Review of a minibinder for ClpS

The target is ClpS, the ATP-dependent Clp protease adapter protein, from Umboniibacter; the sequence used may be a single domain of it.

Target sequence: MSDELIHFDGSTATLADKPALKKPPMYQVVMHNDDYTPMDFVVDVLMQIFFLDEAAATSVMMAVHQKGKGVAGIYPKDIAETKTMIVNQVAQEHEHPLKCDCEALPDDE

Starting binder, 76 residues: QEEEEEYSDEEFLAMMEEFMKFTRQFEKYIKKYLKNKENATPEEKRKFRIALPQFLAKMKRFERIYRQYFKRYLAQ

Computed backbone of the complex, before any changes:
């Protein structure tokens, strides 16, 4: 028998009704175009904060430039909000008006 | 296809809880910083710049693992 068992004996006086794995609600992070933020800064943000490779980051940067916005990534709420705040703060520190926001995606239920 | 599912549902939930704890801790830090950013000292700004790469490194690792399970539940 493995000694790695949890400190509980595996039975409870109350029904063990802990939730099974559930899909978290997903949010997309949307990056918005402006006329001032350098394109290489946008690519750097996409690579370093959103972990895109250079080709993918360039594609998103081009979508932002050409279409006014682009999706940087899709994440659970806390992660999407955190990345949004990071981008906006890093851009502000470099005196760029670049902005992201995040919005919930429809659930596939 | 290869065995892309390396963890049980319970192991995945434990990893998700750990990842969310780290994310919430950093989120609280950022929110506190942003609330006071007009008064942020140069040292507080430097601390943010130092902390950010460390947090991003943790996120990158967890997102790689998480993506395999994410595809099963979130793709489609």
């Amino acid at each position: 028998m493995s000694d790695e068992l949890i400190h509980f004996d595996g039975s409870t006086a109350t029904l063990a009704d802990k939730p099974a794995l559930k899909k978290p609600p997903m949010y997309q992070v949307v990056m918005h175009n402006d006329d001032y933020t350098p394109m290489d800064f946008v690519v750097d943000v996409l690579m370093q904060i959103f972990f895109l490779d250079e080709a993918a980051a360039t594609s998103v940067m081009m979508a932002v430039h050409q279409k006014g916005k682009g999706v940087a990534g899709i994440y659970p709420k806390d992660i999407a909000e955190t990345k949004t705040m990071i981008v906006n703060q890093v851009a502000q520190e470099h005196e760029h008006p670049l902005k992201c926001d995040c919005e919930a995606l429809p659930d596939d239920e | 296809q290869e065995e892309e599912e390396e963890y049980s549902d319970e192991e995945f939930l434990a990893m998700m809880e750990e990842f969310m704890k780290f994310t919430r801790q950093f989120e609280k830090y950022i929110k506190k910083y942003l609330k006071n950013k007009e008064n942020a000292t140069p040292e507080e700004k430097r601390k943010f710049r130092i902390a950010l790469p460390q947090f991003l490194a943790k996120m990158k690792r967890f997102e790689r693992i998480y993506r395999q399970y994410f595809k099963r539940y979130l793709a489609q």

The site centres on the target helix running from D78 to E93. Beside it lie target I49, F51, Y75 and P76, and a loop stretching from P19 to M26. The binder meets this surface with two helices. All structures and binding effects here come from computation, not measurement. Each design is compared with the reference, the best design so far, which is initially the starting binder.

Design 1. What L52→E does is reduce predicted binding. In the reference, L52 on binder helix 2 rests against target I86. The glutamate finds no lasting partner and the binder shifts: its L56 leaves target F51, and its M16 replaces its Y66 against target P76. A charged group is probably a poor neighbour for the nonpolar target I86.

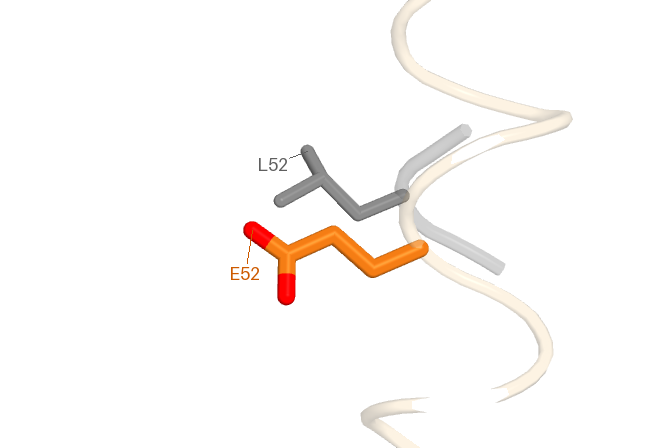
L52→E, with the old binder laid onto the new pose; close-ups show the old side chain in gray, the new in orange and target residues in blue, though none is near enough to draw here. In every panel, a dashed line is a polar contact in that particular model; the description keeps to bonds found in a majority of the models.

Design 2. For I30→V, the model expects binding to hold. I30, on binder helix 1, touches target M85 and I86. The shorter valine keeps only M85, and binder L56 loses target F51. A smaller hydrophobic side chain seems adequate here, but it brings no advantage and I30 stays.

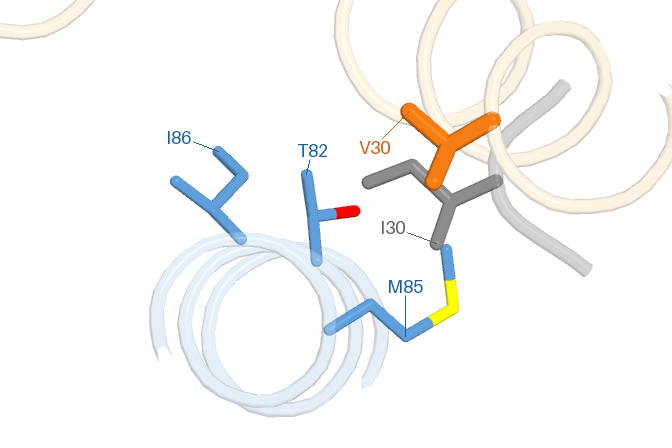
I30→V beside target T82, M85 and I86.

Design 3. The predicted consequence of M59→R for complex formation is a large loss. M59, on binder helix 2, sits among target F51, I79 and K83. The variant cannot be placed on the target reliably, so its contacts are unknown. Plausibly, arginine forces a positive charge into a largely hydrophobic spot, next to a lysine that would repel it.

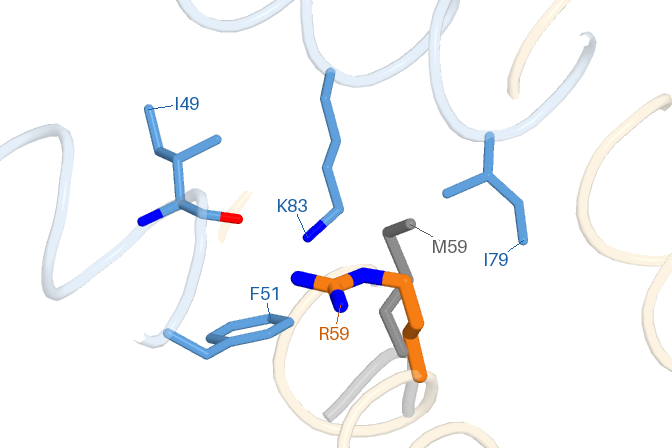
M59→R, with the variant laid onto the earlier pose, among target I49, F51, I79 and K83.

Design 4. With K60→F, modelled binding is about unchanged. Lysine and phenylalanine at this helix 2 position both lie against target F51. Offering that ring an aromatic partner apparently adds little to what the lysine's carbon chain supplies, and the edit is not kept.

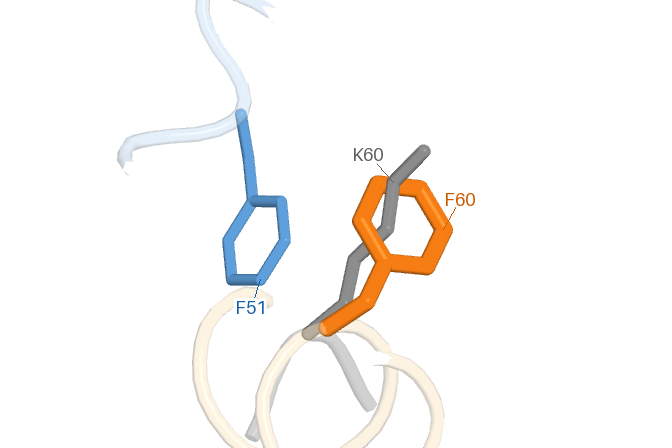
K60→F next to target F51.

Design 5. According to the prediction, the E27→K variant binds the target better than the reference. E27, on binder helix 1, touches target M85 but holds its negative charge near target D78 and E81. Lysine forms salt bridges with those acids, lies along E81 and retains the M85 contact. Turning repulsion into attraction is the likely source of the gain, and this design becomes the reference.

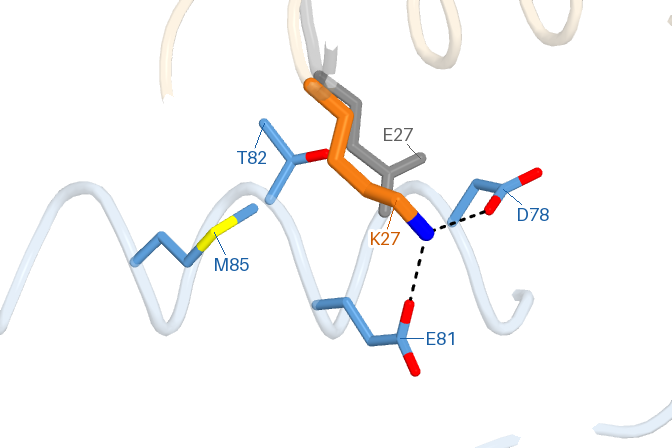
E27→K with target D78, E81, T82 and M85.

Design 6. What L13→V does, basically, is leave predicted binding as it was. L13, early in binder helix 1, meets P19 and L21 in the target loop, whereas valine only grazes P19. This suggests that the loop contact contributes little. L13 stays.

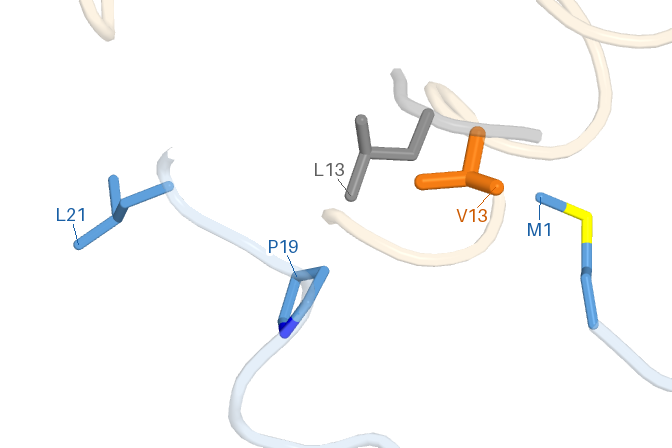
L13→V near target M1, P19 and L21.

Design 7. For F26→W, the model expects binding to fall. F26, on binder helix 1, leans on target T82, while tryptophan makes no consistent contact with the target. The larger ring may not fit the space that phenylalanine occupies, so F26 is retained.

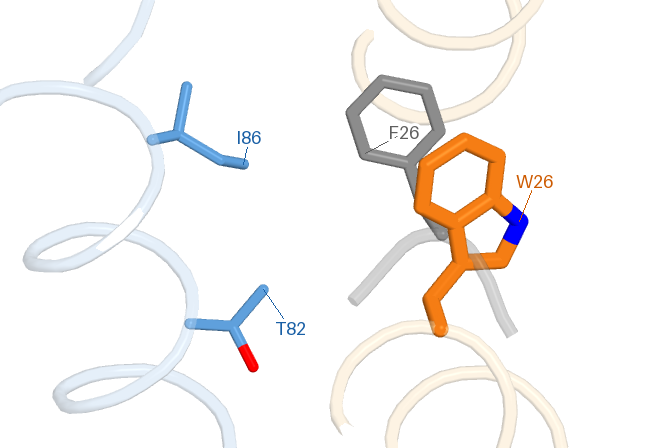
F26→W beside target T82 and I86.

Design 8. The computed effect of I30→S on complex formation is a loss. Serine gives up isoleucine's contact with target I86 and only brushes target M85. The binder moves, bringing its T23 against target T82, while its loop residue K37 loses hydrogen bonds to target Q89 and Q92. Since valine is tolerated, position 30 seems to need nonpolar bulk more than isoleucine's exact shape.

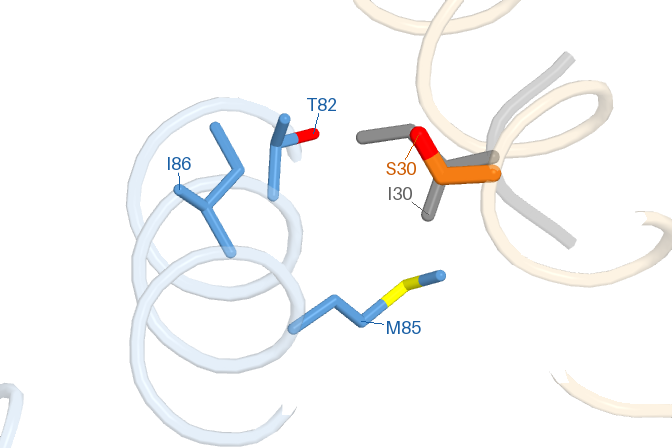
I30→S with target T82, M85 and I86.

Design 9. With T23→V, predicted binding improves. Both side chains, on binder helix 1, sit against target D78 and I79; elsewhere, binder E63 loses touch with target Y75. These contacts do not explain the gain. One possibility is that a methyl in place of threonine's hydroxyl suits target I79 better while preserving the shape. This design, carrying E27→K/T23→V, becomes the reference.

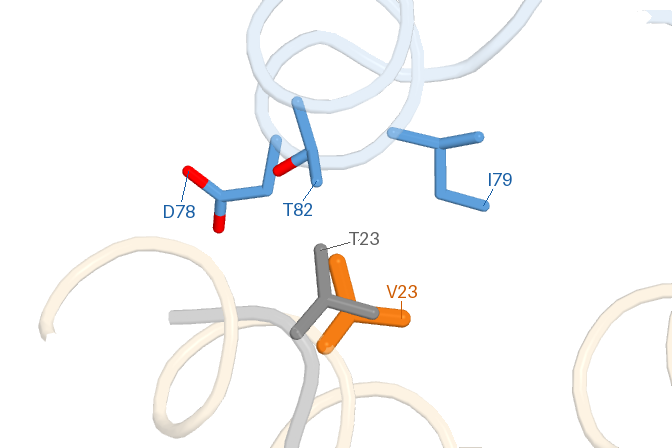
T23→V with target D78, I79 and T82.

Design 10. According to the prediction, the Y66→F variant binds about as well as the reference. Y66, on binder helix 2, only skims target P24, M26 and P76, and phenylalanine has no persistent contact. Neither the hydroxyl nor those light touches appear to matter much, and the reference stands.

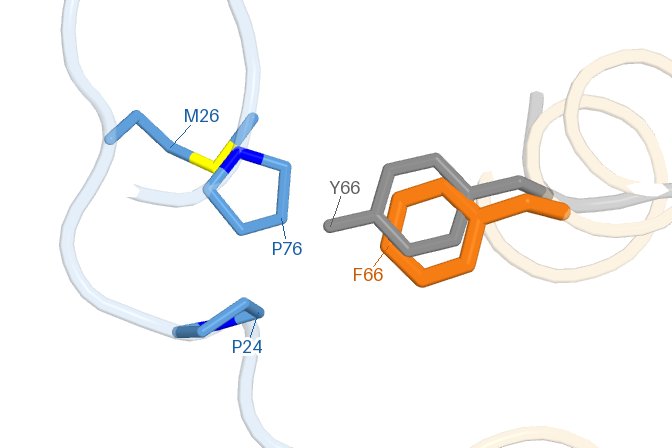
Y66→F near target P24, M26 and P76.

Design 11. What L13→I does is leave expected binding about level. Binder L13 touches target P19 in the current reference, and isoleucine meets target A20 and L21 instead. As with valine, the loop contacts change to little effect, so leucine remains.

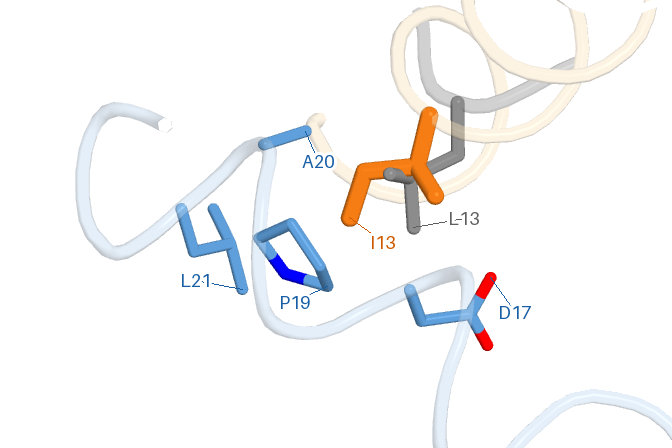
L13→I alongside target D17, P19, A20 and L21.

Design 12. For V23→Y, the model expects binding to fall sharply. Tyrosine keeps valine's contact with target I79 but not with target D78. Binder F26 also parts from target T82, and binder M59 from target I79. Threonine and valine both fit here, so the bulky ring probably wedges the neighbouring surfaces apart.

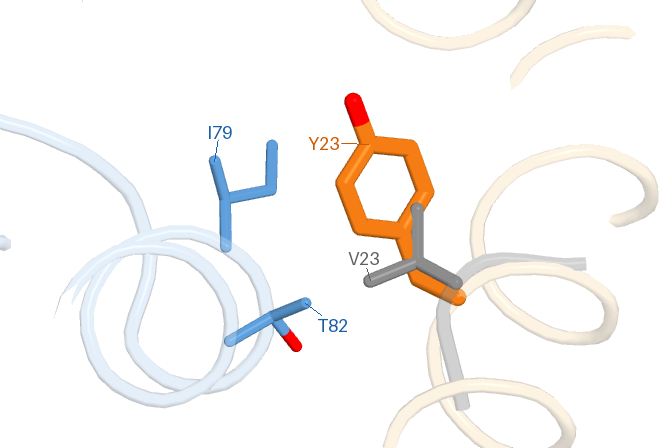
V23→Y, with the old binder laid onto the new pose, beside target I79 and T82.

Design 13. D9→A makes no real difference to predicted complex formation. D9, near the start of binder helix 1, lightly touches target L21, and alanine has equally faint contact with target P19 and L21. The position looks peripheral, and the edit is not carried forward.

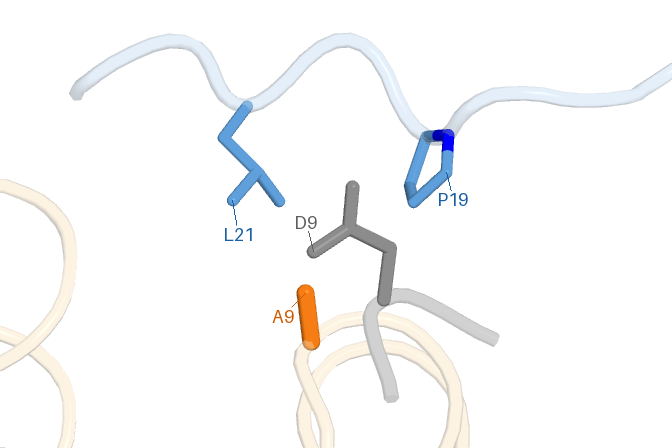
D9→A near target P19 and L21.

Design 14. With L74→R, computed binding holds. Neither side chain, at the far end of binder helix 2, stays in contact with the target, although the pose shifts. The new charge can presumably remain in solvent. The reference is unchanged.

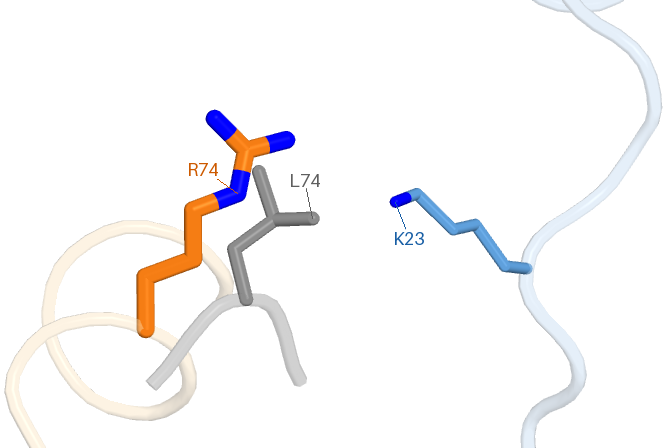
L74→R with target K23.

Design 15. According to the prediction, the K27→P variant binds far worse than the reference. Proline touches target T82 but forfeits the salt bridges to target D78 and E81 and the contact with target M85. Binder L34, K37 and M59 lose target M85, Q89 and I79, respectively. New contacts from binder E63 to target Y75 and from binder L74 to target K23 do not compensate. Besides removing the charge, proline probably distorts helix 1, since it cannot donate a backbone hydrogen bond.

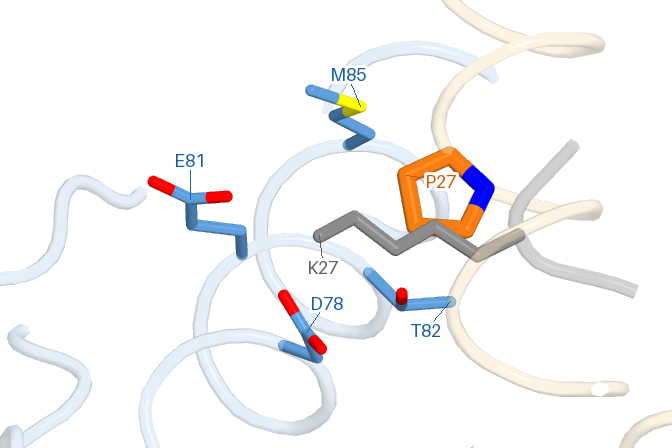
K27→P with target D78, E81, T82 and M85.

Design 16. What E63→D does is leave predicted binding much as it was. E63, on binder helix 2, touches target F51 and forms a salt bridge with target K83. The shorter aspartate keeps F51 but loses the bridge, and binder M59 loses target I79. That salt bridge appears dispensable, though nothing is gained and E63 stays.

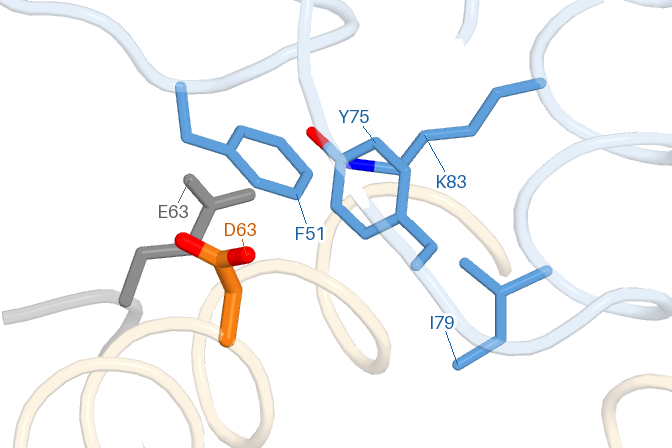
E63→D among target F51, Y75, I79 and K83.

The best design overall is design 9, with E27→K/T23→V. It is predicted to bind far better than the starting binder, and its interface is modelled with confidence.

Final sequence: QEEEEEYSDEEFLAMMEEFMKFVRQFKKYIKKYLKNKENATPEEKRKFRIALPQFLAKMKRFERIYRQYFKRYLAQ

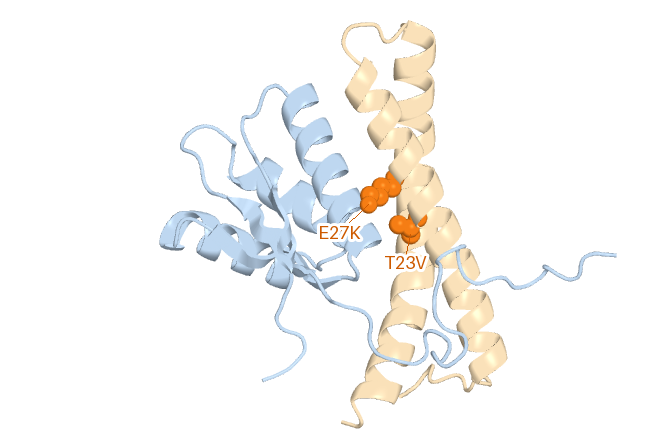
The whole final complex, with the target in pale blue, the binder in pale orange and the side chains changed by E27→K/T23→V as orange spheres.

The predictions favor a binder that covers the nonpolar face of the target's D78–E93 helix and answers its acids with positive charge. Binder position 27 does best with lysine, facing target D78 and E81, and binder R24 also pairs with target D78 in the final model. Binder position 23 favors a compact hydrophobic side chain such as valine against target I79. The hydrophobic contacts worth preserving are binder F26 on target T82 and I86, isoleucine or valine at binder 30 by target M85, binder L52 on target I86, and binder M59 among target F51, I79 and K83. Binder positions 9, 13, 60, 63, 66 and 74 accept the edits tried without predicted benefit. The predictions argue against charged replacements like glutamate at binder 52 or arginine at 59, oversized rings at 23 or 26, a small polar residue at 30, and an acid or proline at 27.